Side-chain substitutions in an antibody against a Shewanella hydrogenase chaperone

The target was a HypC/HybG/HupF family hydrogenase formation chaperone from Shewanella.

Target sequence: MCLSIPSRIVELHPEEQAVTVETLGVKRKVSSHLMDEQLALDDYVLIHIGFVMNKIDKADAEQSLALYQEIVAKMNEQEAQS

Starting antibody Fv, with each chain numbered sequentially: VH: DVQLQESGPSLVKPSQTLSLTCSVTGDSITDKIWSWIRKFPGNRLEYMGYVFYRGVSGYNPSLKSRISITRDTSKNQYYLDLNSVTTEDTATYYCANEDLDYWGQGTLVTVSA VL: DIVLTQSPATLSVTPGNSVSLSCRASQSLLIDLHWYQQKSHESPRLLIKAASTRVSGIPSRFSGSGSGTDFTLSINSVETEDFGMYFCQQDFTELWTFGGGTKLEIK

A model of the two together, with the target as the first chain:
């Protein structure tokens, strides 16, 4: 089980069946081969193992990103104390 | 619980095609990603590529002119074909499931005249 | 390609001592970094997924930490069955890559 980390589509690469997504300021190119529906700029998606798995609505994406950022902040706080 | 098993020849001559089969039990290959990975002498691992839903495949760019990964869902098997092999393709070849948490035992393929 | 650099290449340890293995990525992976063990004549075995999540059945002496570009596998009180190769692997992008490995051997 991995964290569901929402990503926003920032570029489309239909000739490669790929998209570029941005997650918390980090961009990556991932495969859209798994998707039956069309993807568009500013769609929010979940990524697993370098593939787009599904679209999610913006409100759910924002909630999940806030939780993830809280987890990362806790990890950084623990590192600073060692 | 998933089990994967590689099969095929252990010796292949240069310029020929290396062909391997992965047999999968305990899961259907139909709706998941199935991978080939190889380990060179000297312990370097290389992801080779996958086959996926509806027979869609993706390949490591370093191999894409020579590699084909296909499947037969009726046999629950998927296949690796690597064309025009050289001695540099000598490696242990593994098949593995989508999350790379189940691997076959591996099969050593030696490329030699 | 995302390059994973593991250090040290070889780590000699007396059983009972603790060790840490490093994996550094050429770009942020967030937490999409995984750790494998491979003993002689065996297939790779997944130990830690998503930087820090131990796989069911893996002994608690194994733990993972880190995010972004710097990741660590820690083994508390190394046992004789722990000797072998350790690899990190990323699936942040479609082209999955492995680190060069750390060999853990008896001192």
């Amino acid at each position: 089980m991995c964290l569901s980390i929402p990503s926003r589509i920032v570029e489309l690469h239909p000739e490669e069946q790929a998209v570029t997504v941005e997650t918390l300021g980090v961009k990556r190119k991932v495969s859209s081969h798994l998707m039956d529906e069309q993807l568009a700029l500013d769609d929010y998606v979940l990524i697993h193992i370098g593939f787009v798995m599904n679209k999610i609505d913006k409100a759910d994406a924002e909630q999940s990103l806030a939780l993830y950022q809280e987890i990362v902040a806790k990890m950084n706080e623990q590192e600073a104390q060692s | 619980d998933v089990q994967l098993q590689e099969s095929g020849p252990s010796l292949v001559k240069p310029s020929q095609t290396l062909s391997l089969t992965c047999s999968v039990t305990g899961d259907s290959i139909t709706d998941k990603i199935w991978s080939w990975i190889r380990k060179f002498p000297g312990n370097r691992l290389e992801y080779m590529g996958y086959v996926f839903y509806r027979g869609v495949s993706g390949y490591n760019p370093s191999l894409k002119s020579r590699i084909s990964i296909t499947r037969d869902t009726s046999k629950n098997q998927y296949y690796l074909d690597l064309n025009s092999v050289t001695t540099e393709d000598t490696a242990t070849y593994y098949c593995a499931n989508e999350d790379l948490d189940y691997w076959g035992q591996g099969t050593l393929v030696t490329v030699s005249a | 390609d995302i390059v994973l650099t593991q250090s040290p290449a070889t780590l000699s340890v007396t059983p009972g001592n603790s060790v840490s293995l490093s994996c550094r990525a050429s770009q942020s992976l967030l937490i999409d970094l995984h750790w494998y063990q491979q003993k002689s004549h065996e297939s790779p075995r997944l130990l830690i997924k998503a930087a820090s999540t131990r796989v069911s059945g893996i002994p608690s002496r194994f733990s993972g930490s880190g995010s972004g570009t710097d990741f660590t596998l820690s083994i508390n009180s190394v046992e004789t069955e722990d000797f072998g190769m350790y690899f990190c692997q990323q699936d942040f992008t479609e082209l999955w890559t492995f680190g060069g490995g750390t060999k853990l051997e008896i001192k």

All structures here were computed, and every verdict on binding is a prediction from a modelled interface, not a measurement.

The first trial was H:I33F + L:F92S (H: and L: mark the antibody's heavy and light chains; unprefixed residues are the target's). H:I33, in CDR-H1, lay against I49 and F51. L:F92, in CDR-L3, covered V26 and R28 and made a backbone hydrogen bond to R28. Carrying these substitutions, the antibody was predicted to bind worse than the starting design. H:F33 additionally reached L34, while L:S92 added a hydrogen bond to R28 but left V26. Lost nonpolar cover or extra bulk at H:33 could have been responsible.

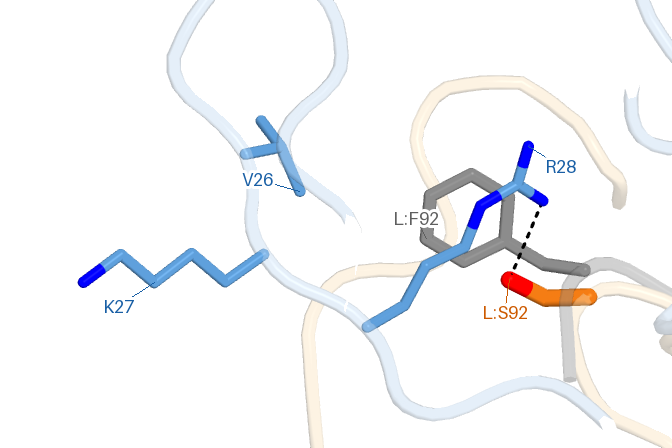
L:F92S beside V26, K27 and R28, with the old side chain gray, the new one orange and the target's residues blue. Each close-up shows one of several predicted models, with close polar atoms joined by dashes; the text counts only contacts that most of the models share.

Trial 2 returned to the start with H:I33L + L:A50E, changing the isoleucine on I49 and F51 and a CDR-L2 alanine with no lasting target contact. The takeaway was that predicted binding improved, making this the best design so far. H:L33 kept both partners, L:E50 reached C2, and nearby H:F52 and H:Y53 picked up F51 and L34. Leucine may have fitted the hydrophobic patch better, though the longer glutamate could also explain the gain.

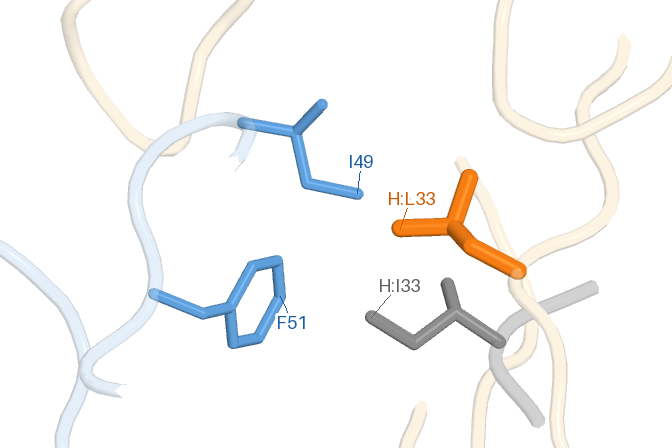
H:I33L with I49 and F51.

Trial 3 made H:Y53F + H:E98P. H:Y53, in CDR-H2, rested on L34, and H:E98, in CDR-H3, on I49. With this pair, the best design so far remained much the better predicted binder. The variant could not be placed reliably on the target, so there were no contacts to read. Proline restricts the backbone and may have distorted CDR-H3, a more drastic change than removing a hydroxyl.

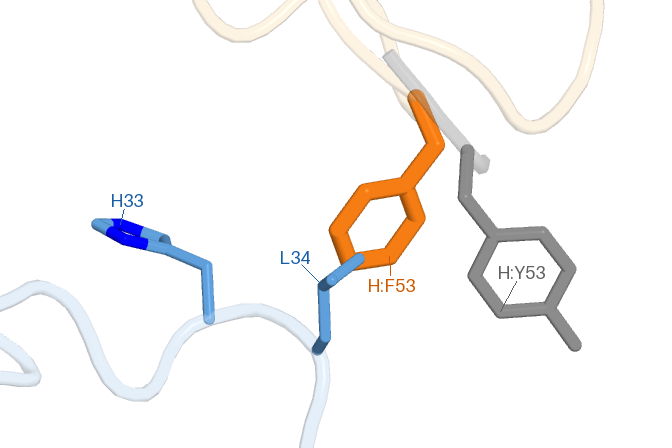
H:Y53F near H33 and L34.

Trial 4, H:E98W + L:D91I, replaced two acidic residues touching I49; L:D91, in CDR-L3, also shared a backbone hydrogen bond with G50. Here, computed binding got much worse, and again no trustworthy complex emerged. Hydrophobic side chains might seem natural partners for an isoleucine, but a large indole and a branched side chain may have crowded this site.

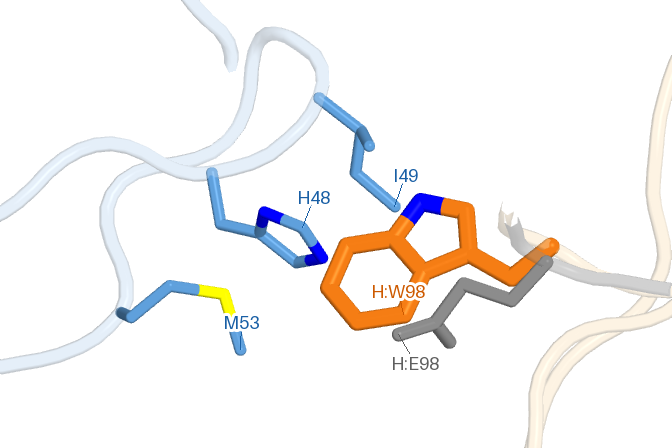
H:E98W near H48, I49 and M53, with the variant laid onto the earlier design's pose.

In trial 5, H:Y50N + H:F52L removed two CDR-H2 rings, the tyrosine on F51 and the phenylalanine on L34, I49 and F51. The pair was expected to leave binding about as it was, and was not kept. H:N50 only grazed F51, while H:L52 retained L34 and F51. L:E94 gained a backbone hydrogen bond to K29 but approached the like-charged E16. Neither ring appeared essential.

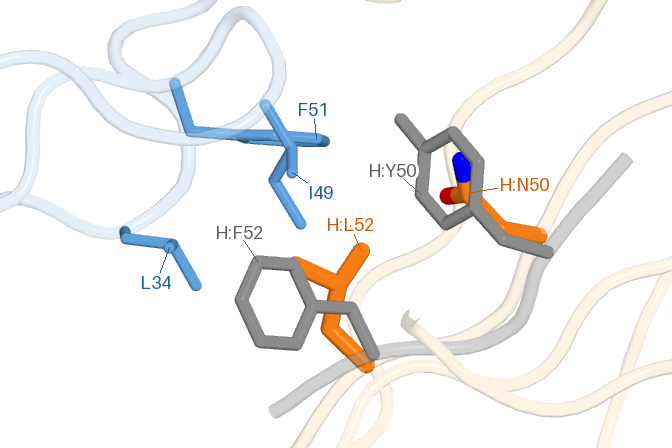
H:F52L and H:Y50N with L34, I49 and F51.

Trial 6 was L:S52F + L:T53F + L:W96F. In CDR-L2, the serine just brushed M75 and the threonine had no steady partner; the CDR-L3 tryptophan touched I49 and hydrogen-bonded to its backbone. The set helped predicted binding and became the best design so far. L:F52 settled against the helix at M75, and both L:F53 and L:I31 met L3 near the target's N-terminus. L:F96 kept I49 without the hydrogen bond. Burying more nonpolar surface probably outweighed that loss, although no substitution was tested alone.

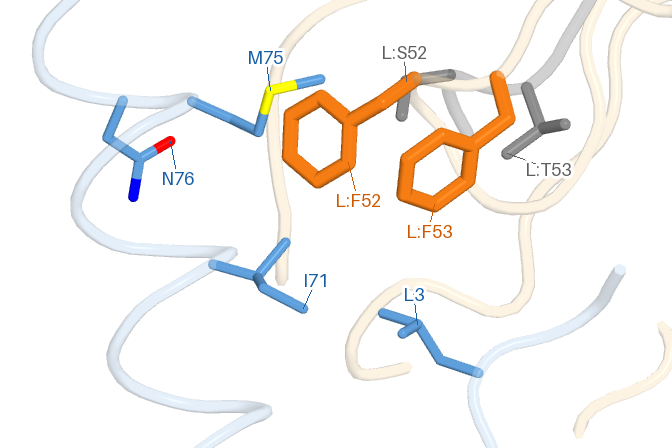
L:S52F and L:T53F with L3, I71, M75 and N76.

Trial 7 combined H:L33Q + H:V56I + L:L30I. H:L33 sat on I49, H:V56 in CDR-H2 skimmed F51, and L:L30 in CDR-L1 lay across the strand residues T23 and V26. Carrying all three, the antibody was predicted to bind far worse than the best design so far. H:Q33 stayed on I49 and H:I56 engaged F51, but L:I30 traded V26 for Y68, and the salt bridge from H:R54 to D36 disappeared. Isoleucine branches closer to the backbone than leucine, which may have spoiled the fit on V26.

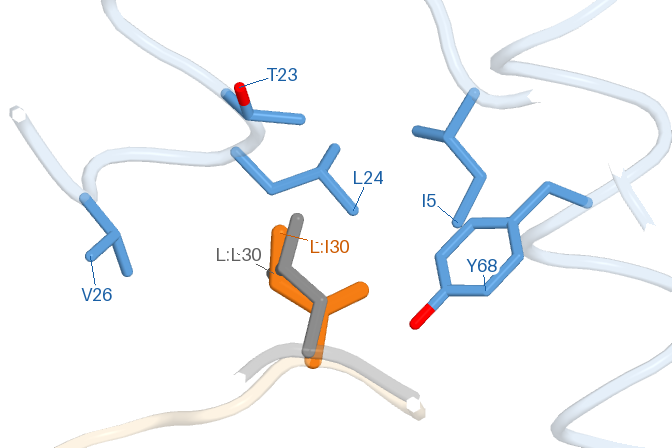
L:L30I among I5, T23, L24, V26 and Y68.

Trial 8, H:L33F + L:L30I + L:F52S, changed the residues that touched I49, the T23 and V26 pair, and M75, respectively. The upshot was a large drop in predicted binding. H:F33 added F51, but L:I30 again missed V26, L:S52 scarcely reached M75, and L:I31 and L:F53 both came away from L3. The light chain's nonpolar contacts had thinned in several places, a plausible cause.

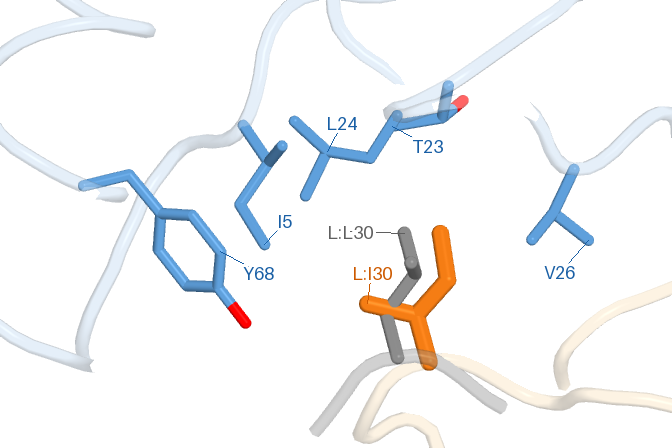
L:L30I with I5, T23, L24, V26 and Y68 around it.

Trial 9 was H:E98Y + L:I31V. The glutamate touched I49 and hydrogen-bonded to H48, and the CDR-L1 isoleucine spanned L3 and Y68. The best design so far was predicted to outperform this variant by a wide margin. H:Y98 exchanged the H48 bond for one to the I49 backbone and reached F51, while H:L33 lost I49 and H:F52 lost F51. The shorter L:V31 kept only Y68. The tyrosine may have displaced its neighbours, so its new contacts came at a price.

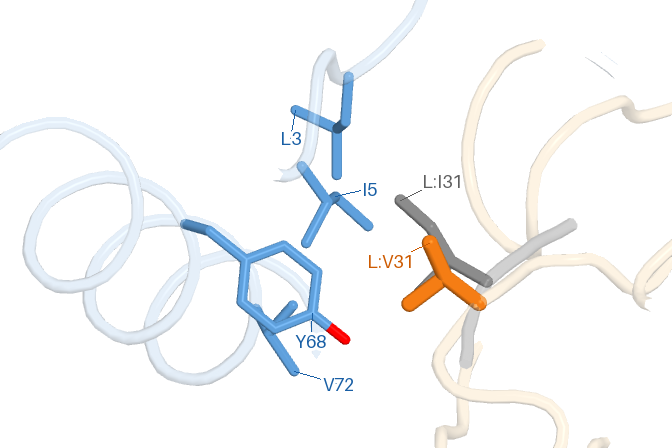
L:I31V with L3, I5, Y68 and V72.

Trial 10 made H:L33A + H:R54H + L:F53T, replacing the leucine on I49, the CDR-H2 arginine paired with D36, and the ring on L3. In this case, modelled binding got much worse. H:A33 hardly reached I49, and H:H54, shorter and mostly uncharged, merely brushed L34. L:T53 found no regular partner, L:I31 left L3, and L:E50 lost a hydrogen bond to the L3 backbone. Each substitution gave up an interaction, so all may have contributed.

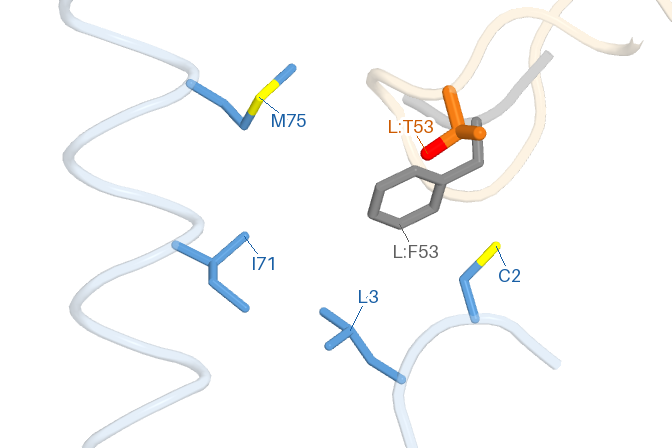
L:F53T near C2, L3, I71 and M75.

Trial 11, L:L30S + L:D32Q, altered the CDR-L1 leucine on T23 and V26 and the aspartate that formed a salt bridge with R28. The pair was expected to weaken binding greatly. L:S30 hydrogen-bonded to Y68 instead, and L:Q32 made only glancing contact with R28. One new polar bond apparently could not replace both nonpolar packing and a charge pair.

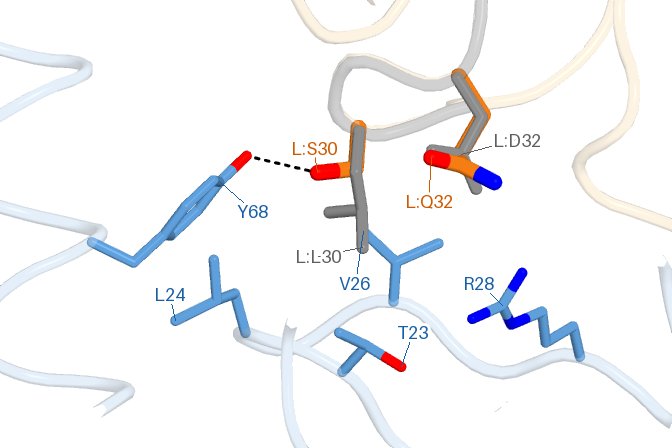
L:L30S and L:D32Q with T23, L24, V26, R28 and Y68.

Trial 12 was L:F92L + L:F96R, changing the CDR-L3 ring on V26 and R28 and the one on I49. These made little difference to predicted binding and were not carried forward. L:L92 left V26 but kept its packing and backbone bond with R28, while L:R96 nearly lost touch with I49. Both rings therefore seemed dispensable, which also suggested that losing V26 did not alone explain the first trial.

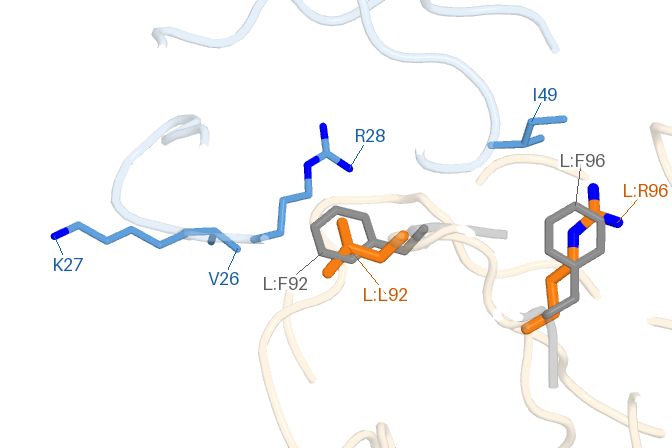
L:F92L and L:F96R with V26, K27, R28 and I49.

Trial 13 made H:Y53P + L:F53L, where the tyrosine had rested on L34 and the phenylalanine on L3. Carrying this pair, the antibody was predicted to bind worse than the best design so far. H:P53 had no persistent contact, L:L53 shifted to M1, and H:E98 lost its hydrogen bond to H48. Leucine may have been a poor stand-in for the ring on L3, but the proline's share could not be separated.

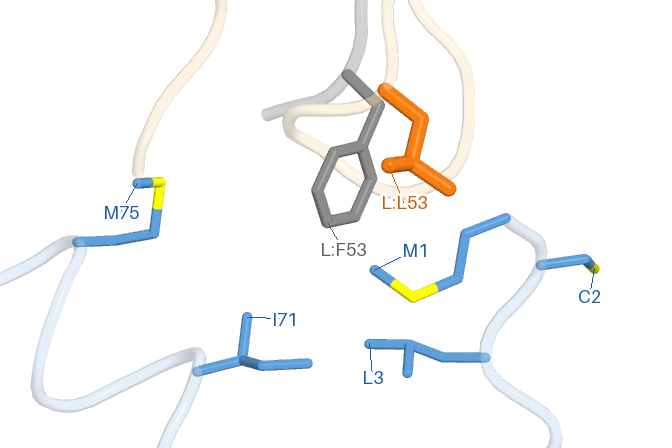
L:F53L with M1, C2, L3, I71 and M75.

Trial 14, H:L33D + L:F52L + L:D91G, replaced the leucine and aspartate on I49 and the phenylalanine on M75. The result was that predicted binding deteriorated. H:D33 kept I49 and hydrogen-bonded to H48, L:L52 touched V72 and M75, and L:G91 lost contact. Despite some gains elsewhere, the salt bridges to D36 and R28 both broke and L:I31 moved from L3 to V72. The antibody may have shifted on the target at the expense of its charge pairs.

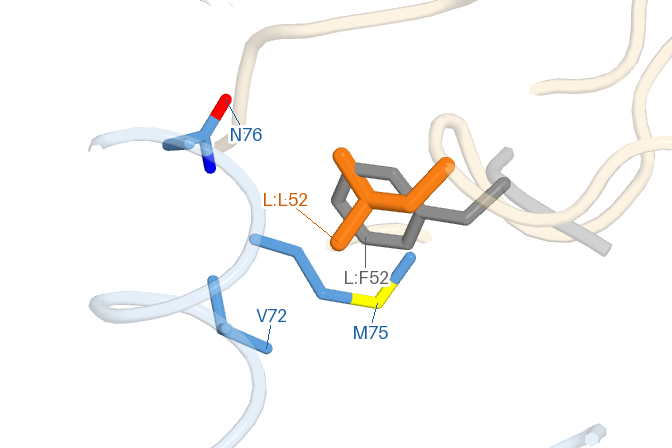
L:F52L with V72, M75 and N76.

Trial 15 was H:F52D + H:Y53P. The phenylalanine touched L34, I49 and F51, and the tyrosine touched L34. With this pair, the best design so far was outperformed in the prediction, and the variant took its place. H:D52 only skimmed H33, L34 and F51, while H:P53 lay against L34. Their neighbour H:R54 gained both packing on L34 and a hydrogen bond to its backbone, and H:D99 bonded to H48. The pair may have reshaped CDR-H2 to present the arginine better. The same proline had been in a weaker variant in trial 13, so any benefit from it probably depended on context.

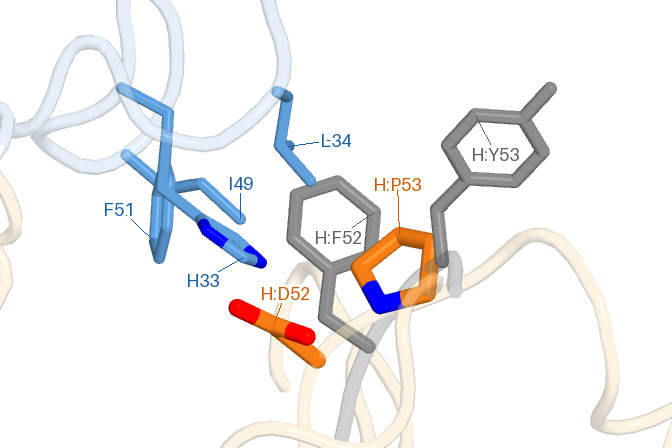
H:F52D and H:Y53P with H33, L34, I49 and F51.

Trial 16, L:L30N + L:D91N + L:F96P, changed the leucine on T23 and V26 and two CDR-L3 residues touching I49. This time, predicted binding got far worse, and the model gave no dependable binding arrangement. Without contacts the cause stayed uncertain, though a polar amide on a nonpolar patch and a proline in CDR-L3 were both suspects.

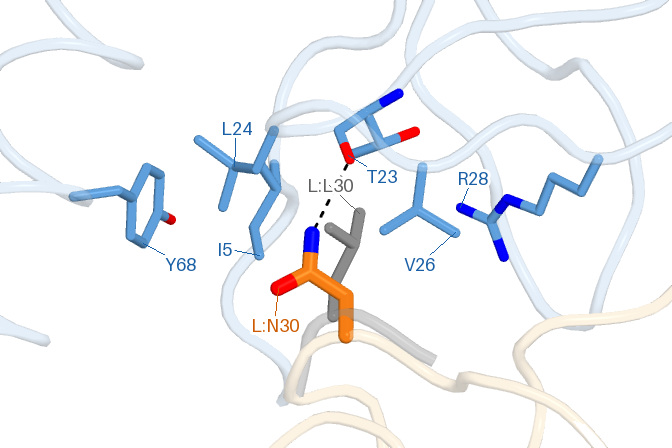
L:L30N near I5, T23, L24, V26, R28 and Y68.

Trial 17 was H:V56H + L:F52T. The valine touched H33, and the phenylalanine by then lay along V72, M75 and N76. The pair was expected to weaken binding. H:H56 added a hydrogen bond to H33, but L:T52 only grazed M75, and the framework residue L:G66 lost its backbone bond to N76. Threonine was probably too small to cover the helix.

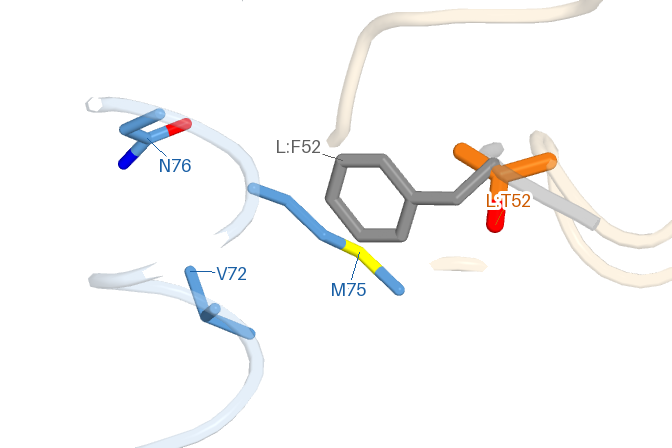
L:F52T with V72, M75 and N76.

The overall best was the design from trial 15, carrying H:I33L + H:F52D + H:Y53P + L:A50E + L:S52F + L:T53F + L:W96F. It had a confidently modelled interface and was predicted to bind far better than the start.

Final sequence: VH: DVQLQESGPSLVKPSQTLSLTCSVTGDSITDKLWSWIRKFPGNRLEYMGYVDPRGVSGYNPSLKSRISITRDTSKNQYYLDLNSVTTEDTATYYCANEDLDYWGQGTLVTVSA VL: DIVLTQSPATLSVTPGNSVSLSCRASQSLLIDLHWYQQKSHESPRLLIKEAFFRVSGIPSRFSGSGSGTDFTLSINSVETEDFGMYFCQQDFTELFTFGGGTKLEIK

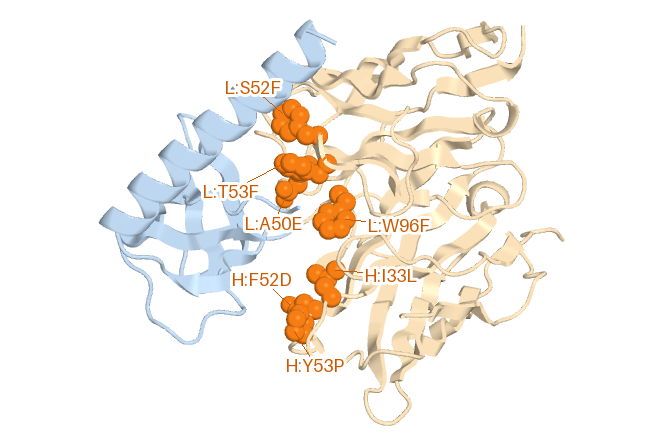
The whole final complex, with the target pale blue, the antibody pale orange and side chains that differ from the start as orange spheres.

For this target, the predictions favored nonpolar side chains fitted to several separate patches: leucine at H:33 on I49 and F51, leucine at L:30 on T23 and V26, isoleucine at L:31 on L3, I5 and Y68, and phenylalanines at L:52 on the helix and L:53 on M1 and L3. They also favored polar partners around those patches, with H:R54 on D36, L:D32 on R28, H:D99 on H48 and L:E50 on the L3 backbone. The combination of H:D52 and H:P53 was preferred to the original rings, while H:50, L:92 and L:96 tolerated some change.

The predictions argued against breaking the salt bridges, shrinking the CDR-L2 rings, exchanging L:L30 even for isoleucine, or replacing H:E98 and L:D91 beside I49. New hydrogen bonds often failed to make up for lost packing. Since every trial combined substitutions, these preferences are inferences about each position.